The starting design is a 72-residue minibinder directed at a DUF6318 domain-containing protein from Aeromicrobium.

Target sequence: MRKVIAGVALLLTLSACGEDGTDTAPTAPASSEPAAVEQPSDPAEKPTRPEPEQTAEGAEAYTDYVIRMLAYTLATPDRESILDEARGECAPCATVAQTGMGLGDEVYAYSGPLTIDIEDAEVTDDTATVRASFRAPSAQILDPQTNVVSGEFPAESSEFDYHLQWVDGSWKVRTWTLPGQAP

Starting binder sequence: RLEGYRREDVRAVRVRPKGTDAPFEEVKVSLGPMAFALQPASLLDYELEVTFSDGHVEVLTAEELLRVPPRR

A model of the two together, with the target as the first chain:
Amino acid sequence: MRKVIAGVALLLTLSACGEDGTDTAPTAPASSEPAAVEQPSDPAEKPTRPEPEQTAEGAEAYTDYVIRMLAYTLATPDRESILDEARGECAPCATVAQTGMGLGDEVYAYSGPLTIDIEDAEVTDDTATVRASFRAPSAQILDPQTNVVSGEFPAESSEFDYHLQWVDGSWKVRTWTLPGQAP
Amino acid sequence: RLEGYRREDVRAVRVRPKGTDAPFEEVKVSLGPMAFALQPASLLDYELEVTFSDGHVEVLTAEELLRVPPRR
Repeated sequence: MRKVIAGVALLLTLSACGEDGTDTAPTAPASSEPAAVEQPSDPAEKPTRPEPEQTAEGAEAYTDYVIRMLAYTLATPDRESILDEARGECAPCATVAQTGMGLGDEVYAYSGPLTIDIEDAEVTDDTATVRASFRAPSAQILDPQTNVVSGEFPAESSEFDYHLQWVDGSWKVRTWTLPGQAP
Repeated sequence: RLEGYRREDVRAVRVRPKGTDAPFEEVKVSLGPMAFALQPASLLDYELEVTFSDGHVEVLTAEELLRVPPRR
């Protein structure tokens, strides 16, 4: 019974003997992953900027970092570090920083970690578009010195295309858009 | 028209391009502090149909929605 499926990738033979897996070093999990940096699970802990790589994988790691920095901007008094990631105006970067500064002495105390799903990344020359979604758990708005709570927000989630530019050996974020839209 | 509402009251957002008769289409964007504070540049070219928790509906620009306070 042959499945003559033109759409079926029968090019598994791409592994003709060119694949090194034949020396029985079976696909050891890629222990040589790009220098991926473990990110903190606590949104109030500052994320670590990944080593820059001008690749889809590097753009994915950078986008994960940026999303964590956005939550960090709201979860702590450090409301301006996110602006170091901006290329050009990056109006949404400025909006997040302004939202955080508008909290005064209060922060968003998230009830748990973010969930971030990087769905796709395309690098073209010095730009990248990374589709990612996040889920932020519910948060209280509180003064961390007194623990007085003044408000709450329910869990939220969104999906965006993050538009990056490679500048001076590192990624910067120009903006993000609804999926499928140009910057 | 928006007195008494807060962004935390938003339950659904639909968008259409400004200046068109296109139908509003739902987007996967909540208006909590992370998502709304992350206003994409492309939303400036859209009208936003916002449904609040009591069923009230308004059509707004992104700039108008930014002026709605985030919480009570």

The binder's first helix lies on a largely hydrophobic surface. Its P33 rests on target L74, Y108 and F153, its M34 on target A71, L114 and F134, and its L38 on target F160 and W176. The preceding loop hydrogen-bonds along the target strand from E156 to E159. Near the binder's C terminus, R71 forms a salt bridge with target E106.

All structures and binding effects described here, however plausible, are computed predictions and have not been measured. Each step edits the binder and is compared with the baseline, the best design up to that point.

## Step 1: P33→M and R71→M

Placing methionine at positions 33 and 71 gives a predicted loss. In the baseline, P33 sits against target L74, Y108 and F153, while R71 pairs with target E106 and touches I141. The variant has no reliable pose. Losing either the rigid ring or the positive charge could be responsible, and neither edit is kept.

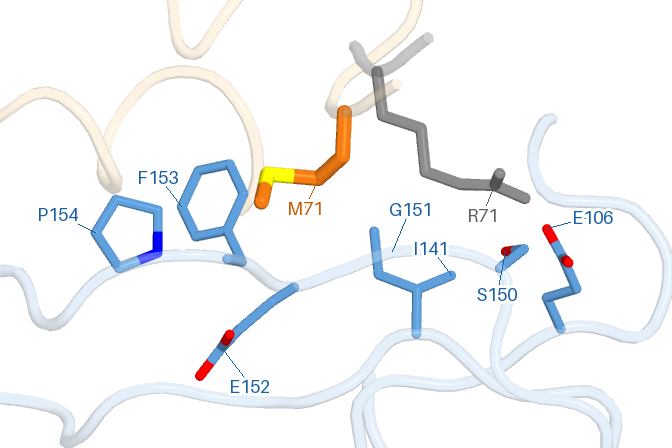
R71→M near target E106, I141 and F153, with the old side chain gray, the new one orange and target residues blue. Only one of the repeated predictions is pictured each time, with dashes for its possible hydrogen bonds; only those that persist from model to model count as bonds in the text.

## Step 2: S30→L and G32→R

Together, S30→L and G32→R are expected to hurt. Binder S30 hydrogen-bonds to target E156, S157 and S158, and G32 only grazes target F153 and E156. The variant cannot be placed with confidence. Leucine lacks serine's hydroxyl, and both replacements add bulk that this loop may be unable to accommodate.

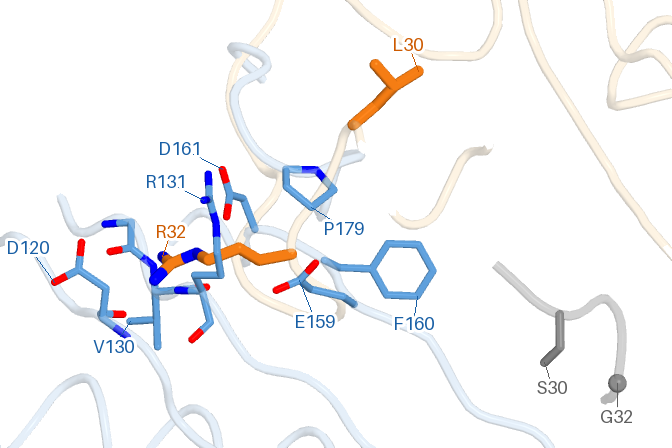
S30→L and G32→R, overlaid on the earlier pose, with target residues including R131, E159 and F160.

## Step 3: K28→Y and P33→S

With K28→Y and P33→S, the binder is predicted to bind more weakly. Tyrosine cannot reproduce the salt bridge from K28 to target E159, and serine offers less nonpolar surface than proline to target Y108 and F153. No dependable pose emerges, so both explanations remain inferences, and the starting design stays the baseline.

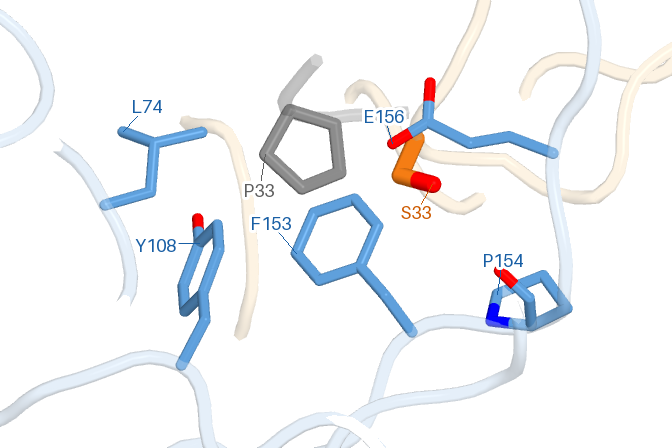
P33→S, overlaid on the earlier pose, beside target L74, Y108 and F153.

## Step 4: L31→M and M34→L

The edits L31→M and M34→L bring a predicted gain and form the new baseline. L34 retains methionine's contacts with target A71 and F134 and its backbone hydrogen bond to E156, while trading L114 for L70 and L74. Branched leucine plausibly suits this nonpolar pocket. In the loop, M31 brushes target F153, where L31 had no stable partner.

The pose also shifts. Binder A41 reaches target W176 and binder L66 reaches target T99, while the loop loses the K28 backbone bond to target E159, the V29 contact with F160 and the S30 bond to E156. This step cannot apportion the gain between the edits.

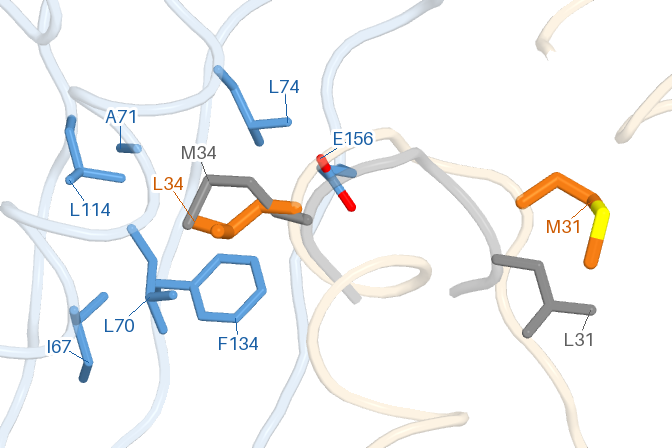
M34→L and L31→M, shown with target L70, A71, L74 and F134.

## Step 5: L34→M and L38→Y

Combining L34→M with L38→Y produces a large predicted loss and is discarded. Both baseline leucines contact target L70 and F134, and L38, in the first helix, also meets F160 and W176. The variant has no trustworthy pose. Methionine was compatible with a bound pose in the starting design, so the bulky, polar-tipped tyrosine is the likelier cause, though it is not tested alone.

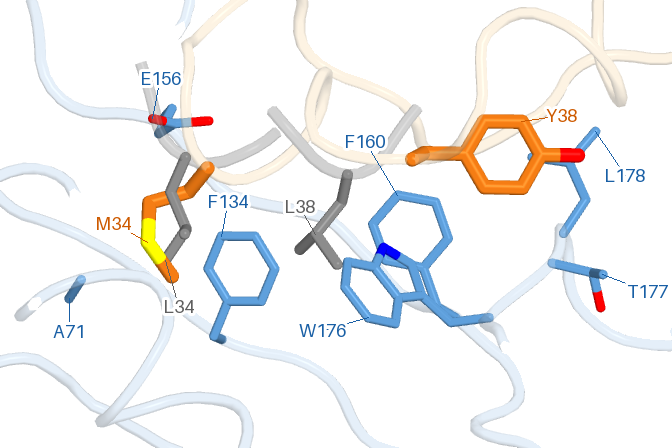
L34→M and L38→Y among target A71, F134, F160 and W176.

## Step 6: Y46→N and P70→M

The pair Y46→N and P70→M is expected to hurt badly. Y46, on the binder's second strand, has only a marginal contact with target Q181, whereas P70 lies against target L103, I141 and F153. No convincing pose remains. Removing proline may loosen the tail, and removing the aromatic ring may disturb the binder's own fold.

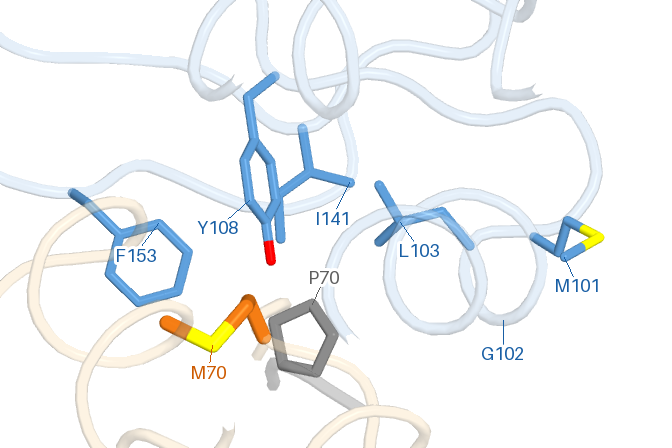
P70→M beside target L103, I141 and F153.

## Step 7: E8→S and A37→T

A design carrying E8→S and A37→T is predicted to bind much more weakly, and the baseline stands. Binder E8, in a loop, touches target F153, and A37, in the first helix, touches target M101. Threonine branches at its β carbon and suits a helix less well than alanine, but the variant's placement is too uncertain to show which edit matters.

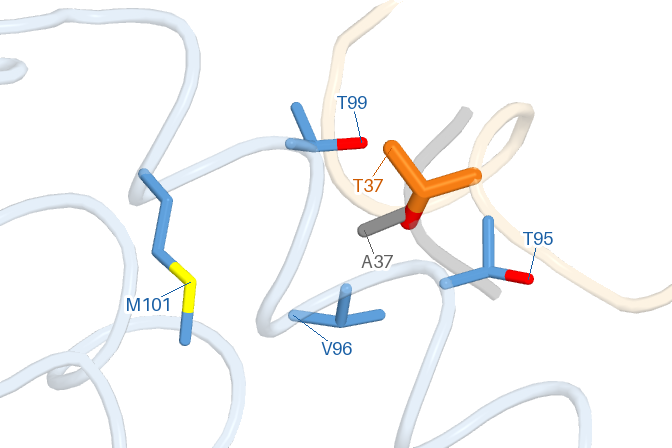
A37→T near target T95, V96, T99 and M101.

## Step 8: G32→D

On its own, G32→D causes a large predicted loss. The glycine sits just ahead of the first helix, in light contact with target E156, and the aspartate variant finds no reliable pose. Repulsion from E156 is possible, but the arginine variant in step 2 also lost. A need for glycine's small size or backbone freedom would fit both results.

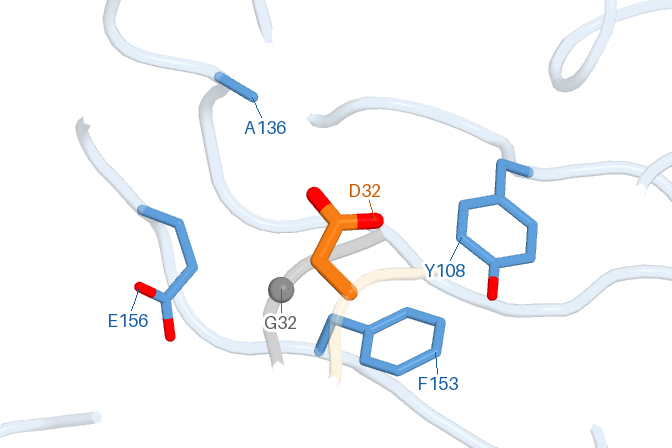
G32→D near target Y108, F153 and E156.

## Step 9: A35→V and R67→F

Introducing A35→V and R67→F is expected to hurt substantially. The backbone of binder A35 hydrogen-bonds to target E156, and R67, in the second helix, leans on target T99. The variant's position is unresolved. Valine could crowd the close approach to the target strand, and phenylalanine puts a hydrophobic ring beside a polar residue. Neither edit is retained.

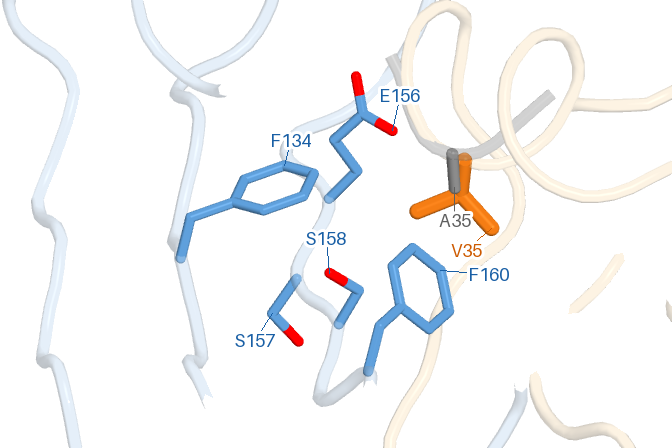
A35→V beside target F134, E156, S158 and F160.

## Step 10: S30→N

The single edit S30→N results in a predicted loss. In this baseline, the serine only skims target E156, and asparagine makes similarly faint contacts with E156, S157 and S158. These contacts do not explain the result. Together with the leucine variant in step 2, it suggests that this loop position favors a small side chain.

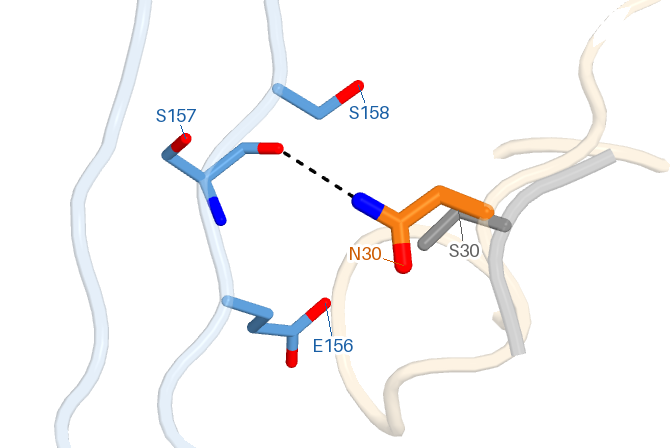
S30→N alongside target E156, S157 and S158.

## Step 11: P33→K and L38→F

With P33→K and L38→F, the binder is predicted to bind far more weakly and lacks a credible pose. Lysine replaces the ring that rests on target Y108 and F153, while phenylalanine must fit among target L70, F134, F160 and W176. The losses so far are consistent with a preference for proline at 33 and against aromatic rings at 38, although all involve paired edits.

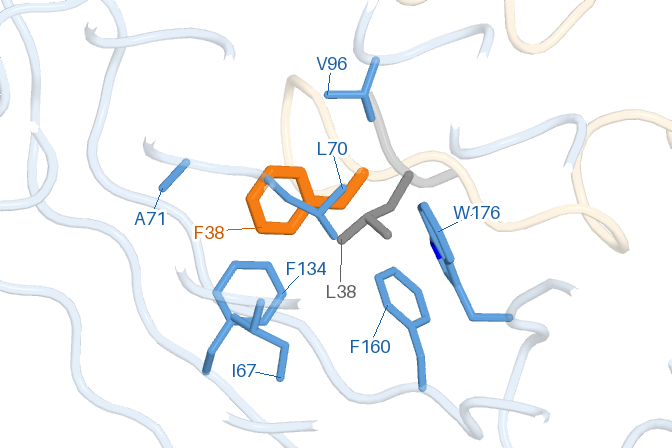
L38→F in the pocket bordered by target L70, F134, F160 and W176.

## Step 12: S42→A

S42→A is expected to help, and it is carried forward. The serine, in the first helix, contacts target W176 and T177, and alanine keeps these contacts and adds F160. Binder V27 and L43 also regain target L178, and binder S30 recovers its hydrogen bond to target E156. A methyl group probably suits the aromatic surroundings better than a hydroxyl does, and alanine also favors helix formation.

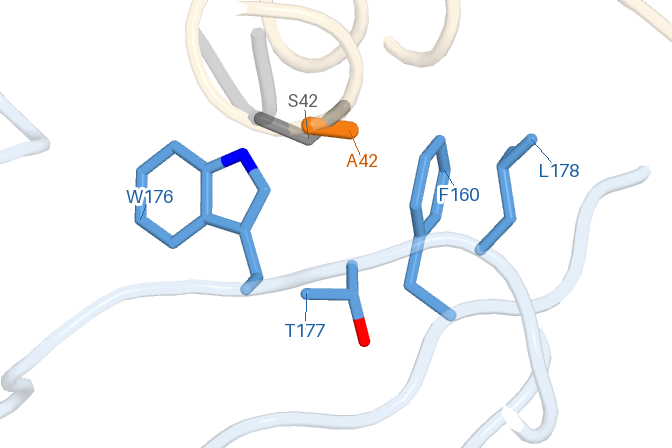
S42→A against target F160, W176 and T177.

## Step 13: E63→R

Reversing a charge with E63→R leads to a large predicted loss. E63, in the second helix, has no lasting target contact, and arginine just reaches target T95 and Q98. Binder A41 exchanges target W176 for P92 and T95, binder L44 picks up target A91, and binder L34 loses target L74. The new peripheral contacts appear to come at the expense of central packing, so glutamate stays.

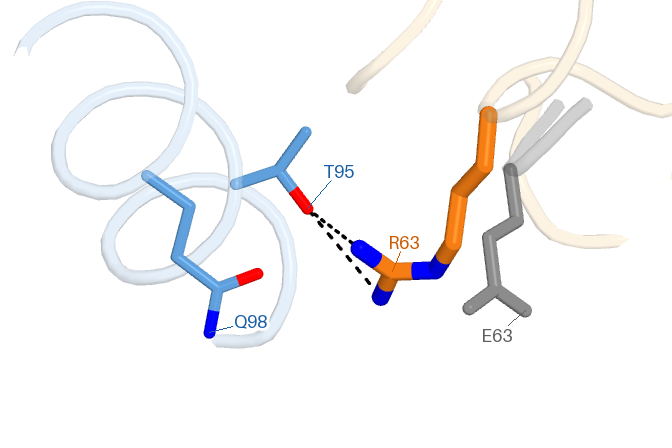
E63→R near target T95 and Q98.

## Step 14: E8→S and L38→I

The design with E8→S and L38→I is predicted to bind more tightly and becomes the baseline. I38 preserves leucine's contacts with target L70, F134, F160 and W176, including the backbone hydrogen bond to W176, and adds Y162. S8 rests on target F153, which E8 no longer contacted steadily.

Binder K28 gains both a salt bridge and a backbone bond with target E159. Meanwhile, binder S30 loses its bond to target E156, A41 leaves target W176, and P70 leaves target I141. Isoleucine may fit the pocket better at the same size, but neither edit can be credited alone.

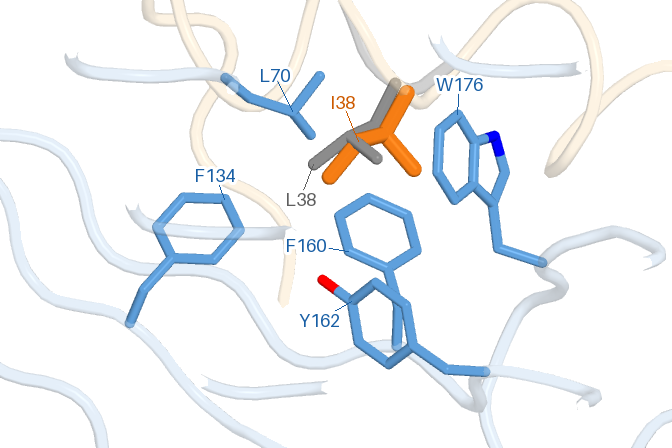
L38→I surrounded by target L70, F134, F160, Y162 and W176.

## Step 15: A37→T and E63→R

Applied together, A37→T and E63→R are expected to hurt considerably. T37 keeps alanine's contact with target V96 and adds T99, while R63 grazes target T95. Binder A41 and L66 gain target P92 and T95, respectively, but binder R7 and S8 lose target F153, and binder V27 loses target L178. As in step 13, the binder seems to trade established contacts for less useful ones. Both edits are dropped.

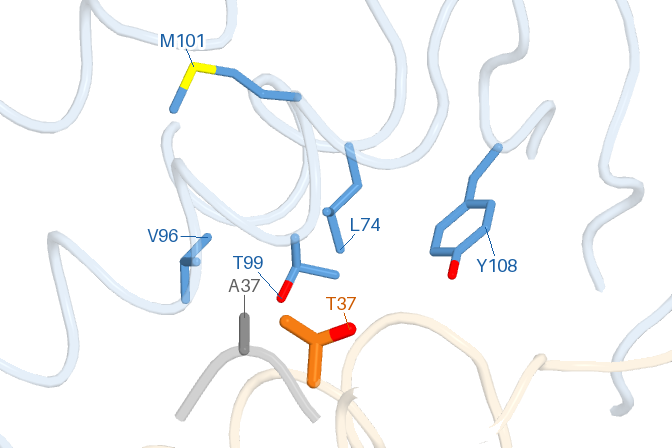
A37→T near target V96, T99 and M101.

## Step 16: M31→L

The reversion M31→L gives a large predicted loss, so methionine remains. Its slight contact with target F153 disappears, and binder G32 gains a backbone hydrogen bond to target E156. Such small changes do not account for the size of the effect. Methionine may help shape the loop, and this result suggests that it contributed to the predicted gain in step 4.

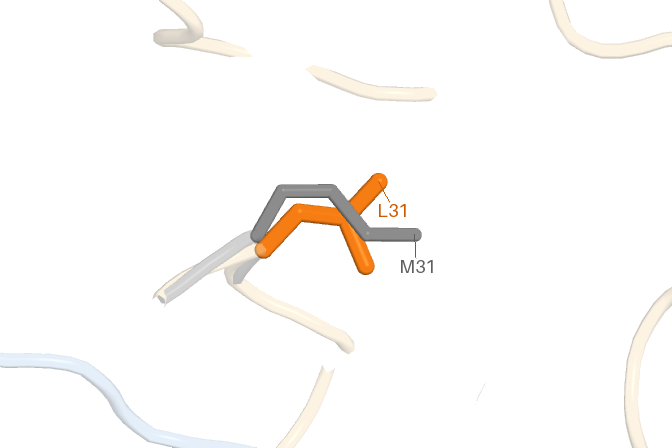
M31→L, with no target residue close enough to be drawn.

## Step 17: V15→I and V29→P

After V15→I and V29→P, the binder is predicted to bind much more weakly. V15, on its first strand, scarcely reaches target L178, while V29 lies on target S158 and F160. The variant has no reliable pose. Proline could distort the backbone between binder K28 and S30, which both bond to the target strand, though an effect of isoleucine cannot be excluded.

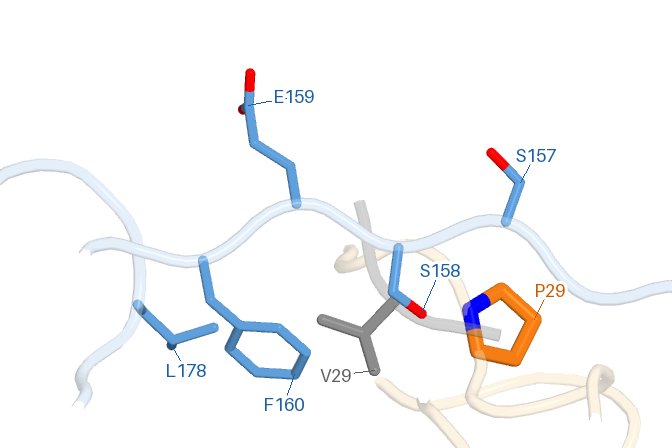
V29→P, overlaid on the earlier pose, beside target S158, E159 and F160.

## Step 18: A37→T

Tested alone, A37→T yields a large predicted loss. The alanine sits against target V96, and the threonine variant cannot be confidently positioned. A larger, polar, β-branched residue probably fits poorly at this point in the helix. This edit could therefore explain step 7, and it may have contributed to step 15.

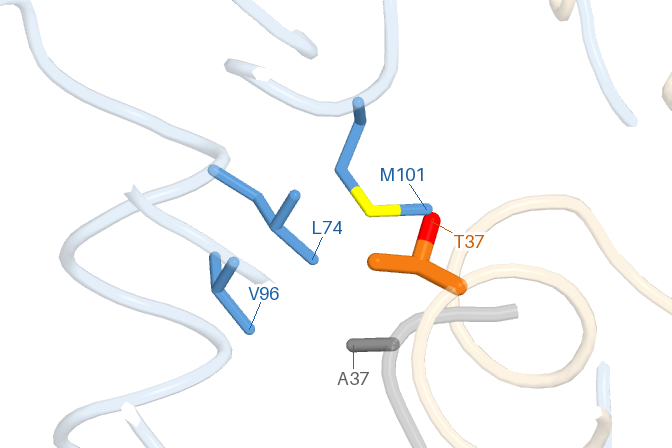
A37→T, overlaid on the earlier pose, near target L74, V96 and M101.

## The resulting design

The best design is the baseline from step 14, carrying E8→S, L31→M, M34→L, L38→I and S42→A. It is predicted to bind much more tightly than the starting design, and its interface is modelled with confidence.

Final binder sequence: RLEGYRRSDVRAVRVRPKGTDAPFEEVKVSMGPLAFAIQPAALLDYELEVTFSDGHVEVLTAEELLRVPPRR

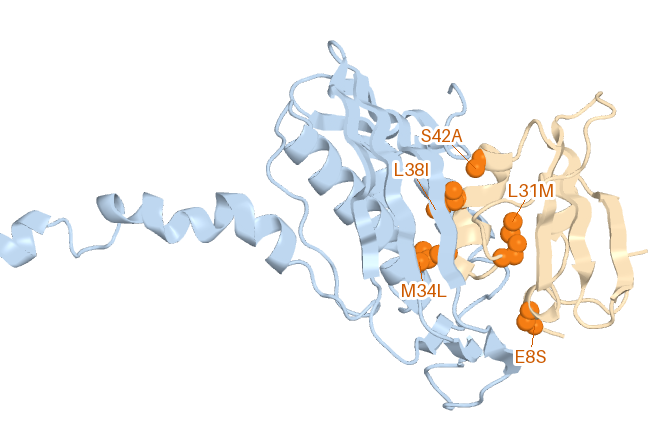
The whole final complex, with the target pale blue, the binder pale orange and the side chains that differ from the start as orange spheres.

## What the predictions favor

The predictions favor a helix that presents compact nonpolar side chains to the target's hydrophobic surface. Binder P33 covers target Y108 and F153, L34 meets target L70, A71, L74 and F134, and I38 sits among target F134, F160, Y162 and W176. Support for these identities comes from paired edits. Single edits support alanine at 37, facing target V96, and at 42, facing target F160 and W176, in preference to threonine and serine, respectively.

Along the target strand from E156 to E159, the favored loop keeps its backbone hydrogen bonds, with lysine at 28 for the salt bridge to E159, serine at 30 and glycine at 32. Methionine at 31 and glutamate at 63 are preferred despite little direct contact. At the edges, the best design retains binder V27, L43 and Y46 on target L178, P70 on target L103, and R71 paired with target E106.

The predictions disfavor asparagine at 30, leucine at 31, aspartate at 32, threonine at 37 and arginine at 63. With less certainty, they also argue against aromatic rings at 38, proline at 29 and replacement of P33. Added peripheral contacts are not favored when established packing is lost in exchange.